# Antibody mutations at the interface with a DUF3562 protein

The target is the DUF3562 domain-containing protein from Paraherbaspirillum soli.

Target sequence: MLNKALYTDSQDHLRHLHYIKLLAEELKRPVQEITPVYEEILMLLKEQAQIHDYLAIFVSRRVRLTFHKISQARSAGQDWRQLI

Starting Fv, with heavy (HC) and light (LC) chains each numbered sequentially: VH: EVQLVESGGGLVQPGGSLRLSCAASGYTIDYGFIHWVRQAPGKGLEWVGMIQAWNGGTRFNPNFKDRFTISADTSKNTAYLQMNSLRAEDTAVYYCATVGDSDPVFDYWGQGTLVTVSS VL: DIQMTQSPSSLSASVGDRVTITCKSSQSLYESFLEEDLLAWYQQKPGKAPKLLIYWASSLQSGVPSRFSGSGSGTDFTLTISSLQPEDFATYYCQQGYSFPFTFGQGTKVEIK

The predicted pose of the binder on its target:
């Protein structure tokens, strides 16, 4: 059972999973690494976005920026939650 | 290569109906967005509405909501604009456009199909 | 609805000129959680569909010549062509993507002398 508070229904979850898979391919990282970052950003943006229809696109942009920052911060054990 | 092809335009009398098609290739509409934008002769661009094909969710410019509907058939990778109660002021070239996976802007457009509403 | 006003409505310029087109929105297009202004610029040539040039106020679309640039924030935006070329004869539109319904400026026709 997926987190209903995060996803509105199973179709919504499958749509977001599509974006997670695209990000994993683009960033050359496993889905397991992308998913927690994606879901945390989604949780934040659900309440802030003006156009919720574009939420997955907005979340994807922030995921890319976050992983870029992780790469620039080297590997110093920095918590990605502070970079989102 | 992403291509969008509109079809179904033509001459129609006031009060009539017409259905436009937007067939996509190189782009799978299932998890994306198809928008309709129109342009009256010699005029600017006007957003008509959009559909999210995976759930059938739509948004409309309020000027069109009661007369126009948007639908999609994912098995044909095609979106439709149903126009009812047509008026002379609905005469325009009708474009469909996609929003890309990366940014919420109209990055691909079809060639447009002309709708002429005239007696 | 967010009204988008472009200036000028038309202009004539020579090849090599710097051309500036402005777009003003009736309210801010800034989305704070994205740190971006949701404003796009399109080029349209006669008989053709619009072509995306600039997204999020200042980001250049892939394949668009670097002589095109976008600037501005909030309610005031500018499209600049640094050195006008003969193929830049077209009408240019700004478009806000901040809230539904999406709206466009009325267009600016650029003619080459």
């Amino acid at each position: 059972m997926l987190n209903k508070a995060l996803y509105t229904d199973s179709q919504d979850h499958l749509r977001h999973l599509h974006y997670i898979k695209l990000l994993a391919e683009e960033l050359k990282r496993p889905v397991q690494e992308i998913t927690p970052v994606y879901e945390e950003i989604l949780m934040l943006l659900k309440e802030q976005a003006q156009i919720h229809d574009y939420l997955a696109i907005f979340v994807s942009r922030r995921v890319r920026l976050t992983f870029h920052k992780i790469s620039q911060a080297r590997s110093a054990g920095q918590d990605w939650r502070q970079l989102i | 290569e992403v291509q969008l092809v509109e079809s179904g335009g033509g001459l129609v009398q006031p009060g009539g109906s017409l259905r436009l098609s937007c067939a996509a290739s190189g782009y799978t509409i299932d998890y994306g967005f198809i928008h309709w934008v129109r342009q009256a002769p010699g005029k600017g661009l006007e957003w008509v509405g959009m559909i999210q094909a995976w759930n059938g969710g739509t948004r409309f410019n309020p000027n069109f909501k009661d007369r126009f509907t948007i639908s999609a058939d994912t098995s044909k990778n095609t979106a439709y604009l149903q126009m009812n109660s047509l008026r002379a002021e609905d005469t325009a070239v009708y474009y469909c456009a996609t929003v890309g996976d990366s940014d919420p802007v109209f990055d691909y457009w079809g060639q447009g199909t002309l709708v002429t509403v005239s007696s | 609805d967010i009204q988008m006003t472009q200036s000028p409505s038309s202009l004539s310029a020579s090849v090599g000129d710097r051309v500036t087109i402005t777009c003003k929105s009736s309210q801010s297009l800034y989305e704070s959680f994205l740190e971006e202004d949701l404003l796009a610029w399109y080029q349209q040539k006669p008989g053709k569909a619009p072509k995306l040039l600039i997204y999020w106020a200042s980001s250049l679309q892939s394949g668009v010549p670097s002589r095109f640039s976008g600037s501005g924030s909030g309610t005031d935006f500018t499209l600049t062509i640094s050195s006008l070329q003969p193929e830049d004869f077209a009408t240019y539109y700004c478009q806000q993507g901040y809230s539904f319904p999406f709206t466009f400026g009325q267009g600016t026709k650029v003619e080459i002398k």

All structures and outcomes here come from computation, and no affinity has been measured.

## The light-chain loops and HC CDR1

Q: Should I order LC Y98F? Does it bind better or worse than the starting design, our first reference?

A: Neither; predicted binding is about the same. In LC CDR3, phenylalanine rests against target Gln50 just as tyrosine does, so the hydroxyl seems dispensable. The reference keeps Tyr98.

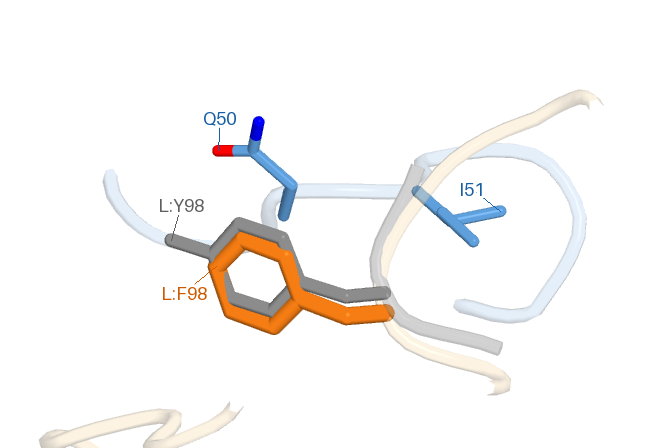
LC Y98F beside target Gln50 and Ile51, with the old side chain gray, the new one orange and target residues blue. Only one of the repeated predictions is pictured each time, with dashes for its possible hydrogen bonds; the text follows the consensus of the predictions, so the two can differ.

Q: Following HC Y31L, F33P and G100R, is binding preserved, improved or reduced?

A: Greatly reduced in the prediction, and the reference stays. HC Tyr31 normally lies against target Arg15 and His18, HC Phe33 covers target Asp53, Tyr54 and Ile57, and HC Gly100 grazes Ile57. The mutant cannot be placed reliably. Losing the CDR1 rings or crowding in arginine could each be responsible.

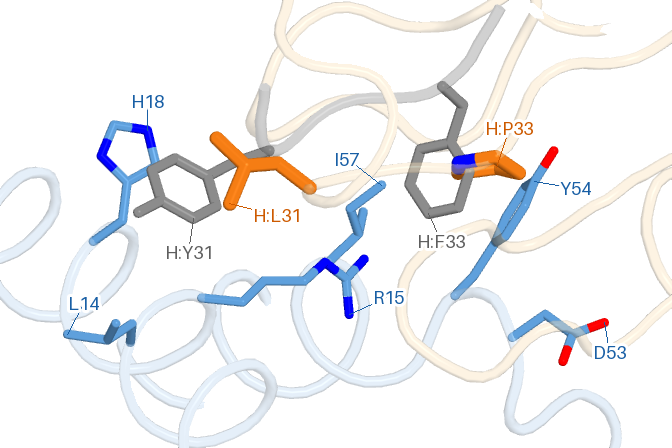
HC Y31L and F33P with target Leu14, Arg15, His18, Asp53, Tyr54 and Ile57.

Q: Should LC W56E be considered a downgrade?

A: No, it is a predicted upgrade and becomes the reference. The CDR2 tryptophan packs against target Arg61, whereas glutamate forms a salt bridge with it. Although LC Glu36 stops packing there, this arginine appears to prefer an opposite charge at position 56 to a ring.

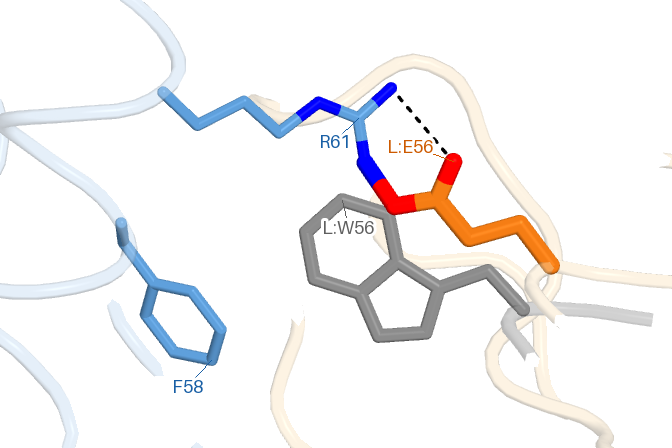
LC W56E near target Phe58 and Arg61.

Q: Is HC Y31D with LC L34D and F102R worth synthesizing for tighter binding?

A: No, it is predicted to bind far worse, and it is dropped. No dependable complex emerges. Charges replace HC Tyr31, LC Leu34 against target Phe58, and LC Phe102 against target Ile51 and Tyr54. Burying charge at such packing sites is probably costly, though the individual effects are unknown.

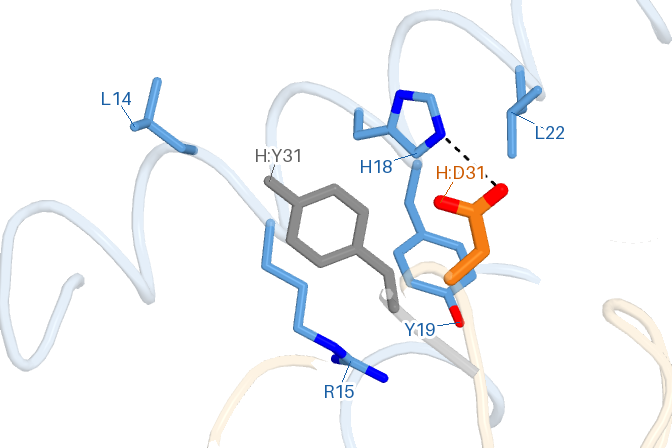
HC Y31D with target Leu14, Arg15, His18, Tyr19 and Leu22.

## Around target Tyr54 and Ile57

Q: Would HC D101Y bind better or worse than the reference?

A: Neither, by prediction, so the reference stands. The CDR3 aspartate only brushes target Ile57 and Arg64, while tyrosine reaches target Tyr19 and Leu22. A ring suits those neighbours chemically, but the added packing brings no clear gain here.

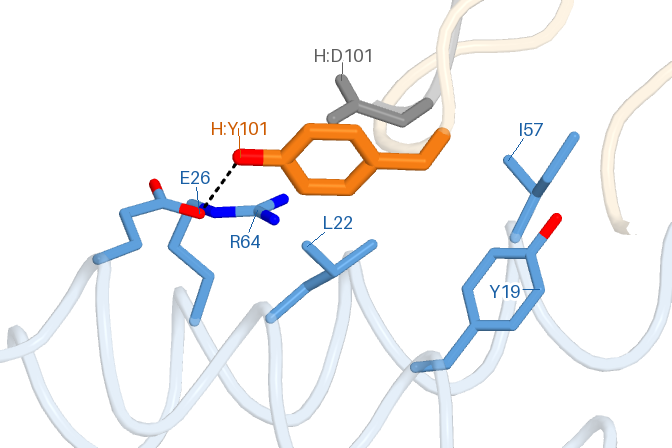
HC D101Y among target Tyr19, Leu22, Glu26, Ile57 and Arg64.

Q: Does HC F33Y preserve, improve or reduce binding?

A: It reduces predicted binding and is not kept. Tyrosine retains the packing on target Asp53, Tyr54 and Ile57, and adds hydrogen bonds to target Arg15 and the Asp53 backbone. The contacts do not explain the loss; perhaps burying the hydroxyl costs more than those bonds repay.

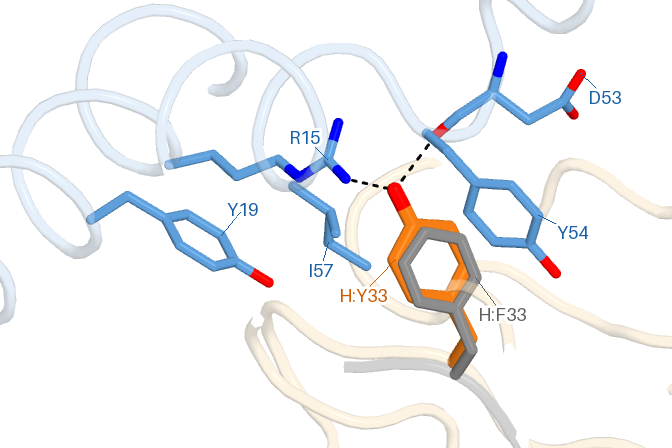
HC F33Y with target Arg15, Tyr19, Asp53, Tyr54 and Ile57.

Q: Does HC G100D count as a downgrade?

A: Yes, a predicted downgrade, so Gly100 stays. Both residues merely skim target Ile57, and the aspartate finds no charged partner on the target. Elsewhere, LC Phe33 loses target Gln48. HC CDR3 may need glycine's small size or backbone freedom here.

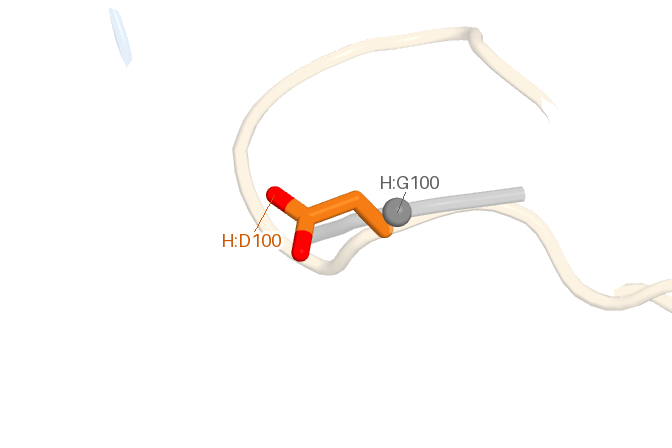
HC G100D, with no target residue near enough to be drawn.

Q: Is the LC L34A, G97R and S99N mutant worth making?

A: No, it is expected to bind worse and is set aside. LC Ala34 still meets target Phe58, but offers less nonpolar surface. In LC CDR3, Arg97 packs against and hydrogen-bonds to target Tyr54, where glycine only grazes target Ile51, and Asn99 loosens serine's contact with target Gln50. HC Ser102 also loses its hydrogen bond to target Arg64. No single cause stands out.

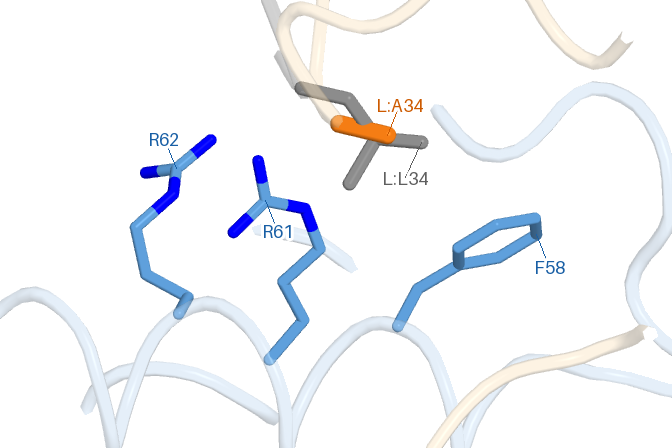
LC L34A near target Phe58, Arg61 and Arg62.

Q: I am considering HC H35I and M50N with LC F102K. Is that better or worse?

A: Neither; modelled binding is about level, and the reference is unchanged. HC Ile35 gives up histidine's hydrogen bond to target Tyr54, HC Asn50 loses methionine's packing on target Asp53, and LC Lys102 keeps Tyr54 but loses target Ile51. New contacts, including LC Phe100 against Tyr54, may compensate.

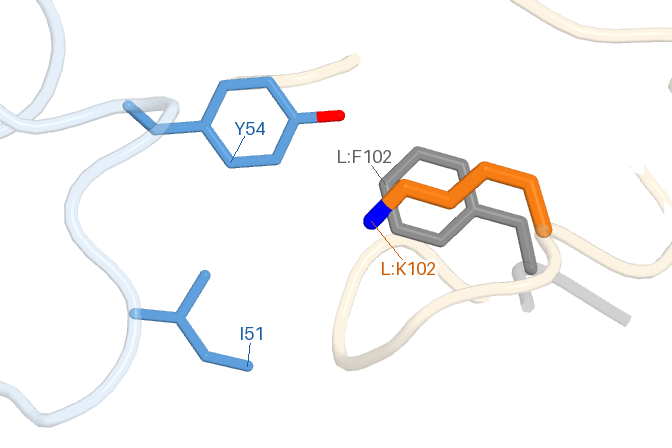
LC F102K beside target Ile51 and Tyr54.

## HC CDR3 and its neighbouring loops

Q: What happens to binding with HC W54F, HC S102E and LC Y98W?

A: It is predicted to improve, and all three mutations enter the reference. In HC CDR2, Phe54 keeps tryptophan's packing on target Gln11 and Arg15, loses target Asp12 and gains a backbone hydrogen bond to Gln11. HC Glu102 turns serine's hydrogen bond with target Arg64 into a salt bridge. LC Trp98 still rests on target Gln50. This mutant alone cannot divide the credit.

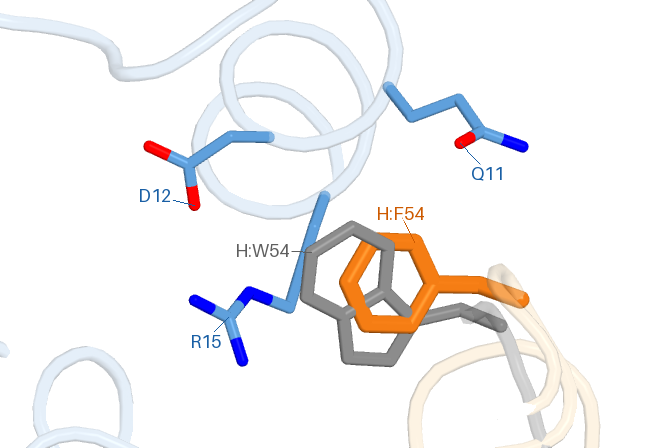
HC W54F with target Gln11, Asp12 and Arg15.

Q: Is HC H35S and E102Y with LC S99W a downgrade?

A: Yes, a large one in the prediction, and it is discarded. With no trustworthy pose, the new contacts are unknown. The mutations remove the side chains bonding to target Tyr54 and Arg64, and put bulk where LC Ser99 skims target Gln50 and Ile51. Since H35I is tolerated in another combination, losing histidine's bond seems an incomplete explanation.

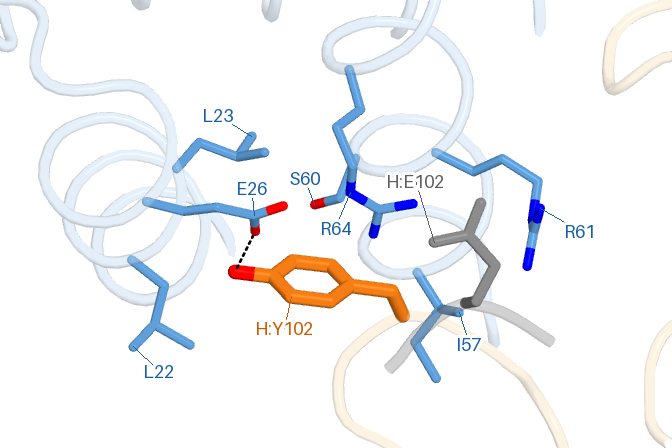
HC E102Y with target Leu22, Leu23, Glu26, Ile57, Ser60, Arg61 and Arg64.

Q: For tighter binding, should I synthesize HC Y31D and D103W with LC G97Y?

A: No, computed binding is worse, so the reference holds. HC Asp31 hydrogen-bonds to target His18, keeps the backbone bond to target Tyr19 and meets target Leu22, but loses tyrosine's packing on target Leu14, Arg15 and His18. HC Trp103 trades a salt bridge with target Arg61 for packing, and LC Glu36 loses its bridge there too. LC Tyr97, like glycine, hardly reaches target Ile51. Lost packing and charge pairing may both matter.

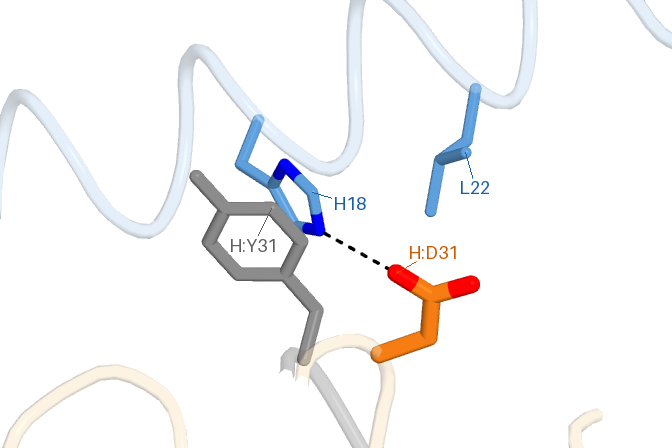
HC Y31D near target His18 and Leu22, with the old binder laid onto the new pose.

Q: Would HC F54Y, E102W and P104F together bind better or worse?

A: Worse, according to the prediction, and none is kept. HC Tyr54 adds a hydrogen bond to target Arg15. HC Trp102 exchanges the salt bridge to target Arg64 for broad packing from target Leu22 to Arg64, with hydrogen bonds to target Glu26 and Arg61. HC Phe104 adds target Ile57 to proline's contacts with target Tyr54 and Phe58. However, LC Phe33 leaves target Gln48 and Ala49, and LC Glu36 loses its Arg61 bridge. The extra bulk may displace the light chain.

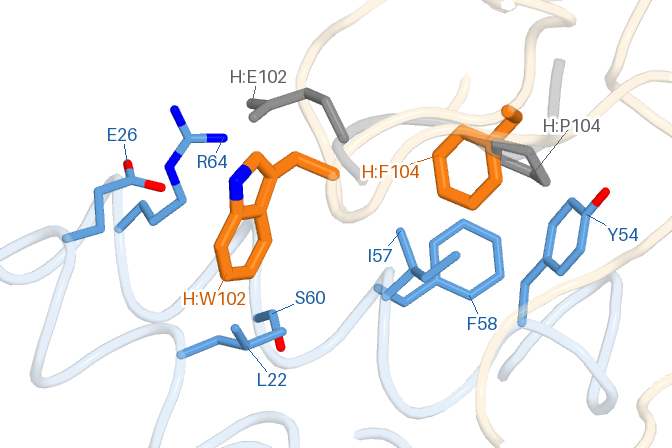
HC E102W and P104F among target Leu22, Glu26, Tyr54, Ile57, Phe58, Ser60 and Arg64.

## Contacts along the target's helices

Q: Is binding preserved, improved or reduced by reverting HC F54W alone?

A: Reduced, in the model, so Phe54 stays. Tryptophan regains target Asp12 but loses the backbone hydrogen bond to target Gln11. HC Tyr31 also loses target Leu14, and LC Phe33 loses target Ala49 and Phe58. The smaller ring seems to seat this particular reference better.

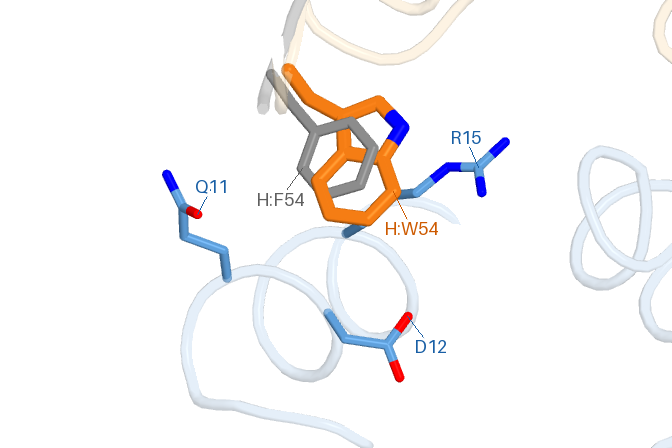
HC F54W beside target Gln11, Asp12 and Arg15.

Q: Is reverting HC E102S a step down?

A: No, it is essentially a lateral move in predicted binding, and Glu102 remains. The salt bridge to target Arg64 becomes a hydrogen bond again. A small polar partner seems sufficient, so this bridge probably does not explain the earlier gain.

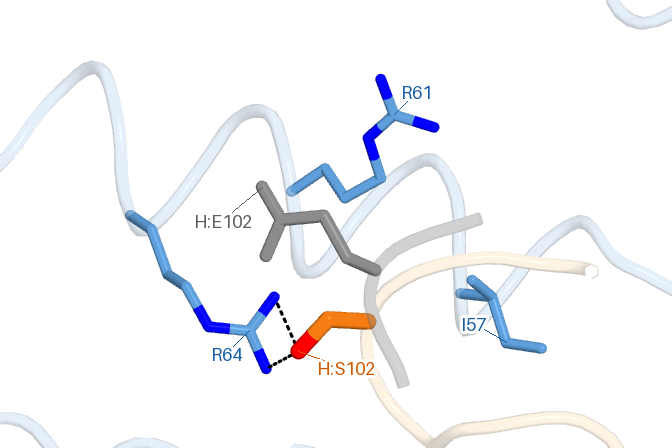
HC E102S near target Ile57, Arg61 and Arg64.

Q: Is HC Y31E and N55T with LC S99V worth synthesizing?

A: No, it is predicted to bind far worse and goes no further. HC Glu31 touches target Leu22 but loses all of tyrosine's contacts. HC Thr55 packs on target Arg15, where asparagine skims target Gln11, while LC Val99 only grazes target Ile51. HC Phe54 shifts from Gln11 and Arg15 to target His18. Removing Tyr31 may unseat this region, though it is never tested alone.

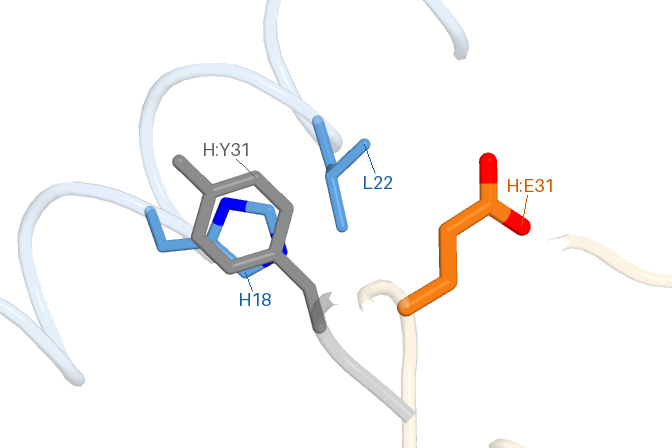
HC Y31E near target His18 and Leu22, with the old binder superposed on the new pose.

Q: Should I order HC F54W, D101Y and D103K? Is it better or worse?

A: Better; predicted binding improves, and this becomes the reference. HC Trp54 regains target Asp12 and loses the backbone bond to target Gln11. HC Tyr101 packs against target His18, Tyr19 and Leu22, which aspartate does not reach. HC Lys103 gives up the salt bridge to target Arg61 and only brushes target Ile57, while HC Glu102 now packs on target Arg64 without a bridge. F54W alone is worse and D101Y alone is neutral in an earlier reference, so the gain may come from D103K or from the combination.

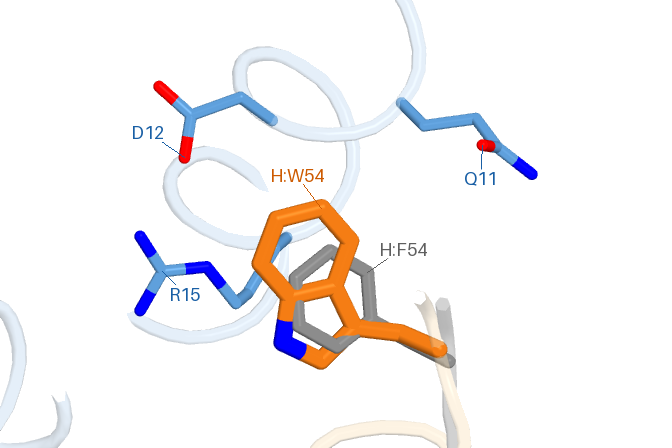
HC F54W with target Gln11, Asp12 and Arg15.

Q: How does binding fare with HC V99L, HC P104L and LC F33A?

A: It is predicted to fall, so the reference is retained. HC Leu99 contacts target Tyr54 as valine does, and HC Leu104 adds target Ile57 to proline's contacts. LC Ala33 keeps target Gln48, Ala49, Phe58 and the backbone bond to target Arg62, but no longer reaches target Leu45. Losing that ring or proline's rigidity could explain the drop.

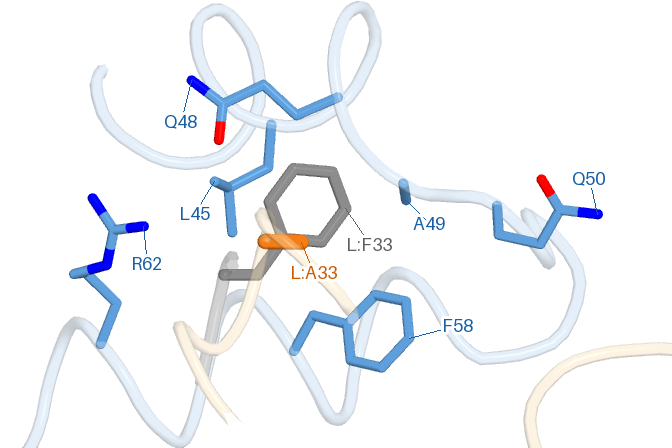
LC F33A among target Leu45, Gln48, Ala49, Gln50, Phe58 and Arg62.

## The interface as a whole

The best design carries HC D101Y, S102E and D103K with LC W56E and Y98W; HC position 54 is back to tryptophan. It is predicted to bind far better than the start, with moderate confidence in the modelled interface.

Final sequence: VH: EVQLVESGGGLVQPGGSLRLSCAASGYTIDYGFIHWVRQAPGKGLEWVGMIQAWNGGTRFNPNFKDRFTISADTSKNTAYLQMNSLRAEDTAVYYCATVGYEKPVFDYWGQGTLVTVSS VL: DIQMTQSPSSLSASVGDRVTITCKSSQSLYESFLEEDLLAWYQQKPGKAPKLLIYEASSLQSGVPSRFSGSGSGTDFTLTISSLQPEDFATYYCQQGWSFPFTFGQGTKVEIK

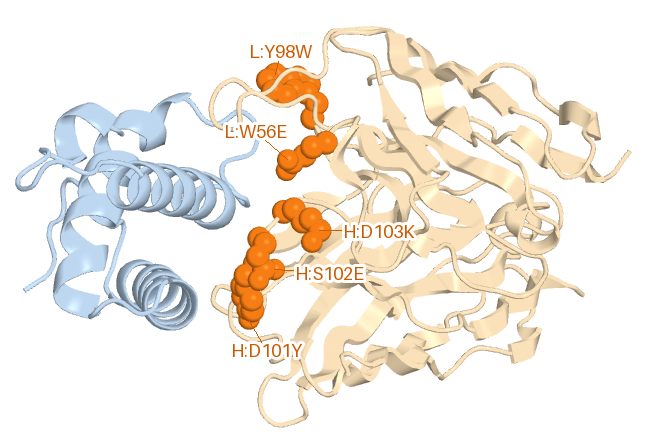
The final complex, with the target pale blue, the binder pale orange and side chains that differ from the start as orange spheres.

The predictions favor aromatic and nonpolar cover for target Ile51, Tyr54, Ile57 and Phe58, supplied by HC Phe33, Val99 and Pro104 and LC Phe33, Leu34, Phe100 and Phe102. Beside this patch, HC Arg59 and Gln52 give target Asp53 polar partners. The clearest single gain is glutamate at LC 56, facing target Arg61. Target Arg64 is less demanding, accepting serine or glutamate at HC 102.

Along the helix from target Gln11 to Leu22, the predictions favor rings: tyrosine at HC 31, phenylalanine or tryptophan at HC 54 depending on the other mutations, and tyrosine at HC 101 in the final combination.

They argue against a hydroxyl on HC Phe33 and an aspartate at HC Gly100. Mutants that replace HC Tyr31, shrink LC Phe33 or Leu34, or put bulk at HC 102, HC 104 or LC 97 also fare worse, although each carries other mutations. Extra contacts alone do not ensure better predicted binding to this target.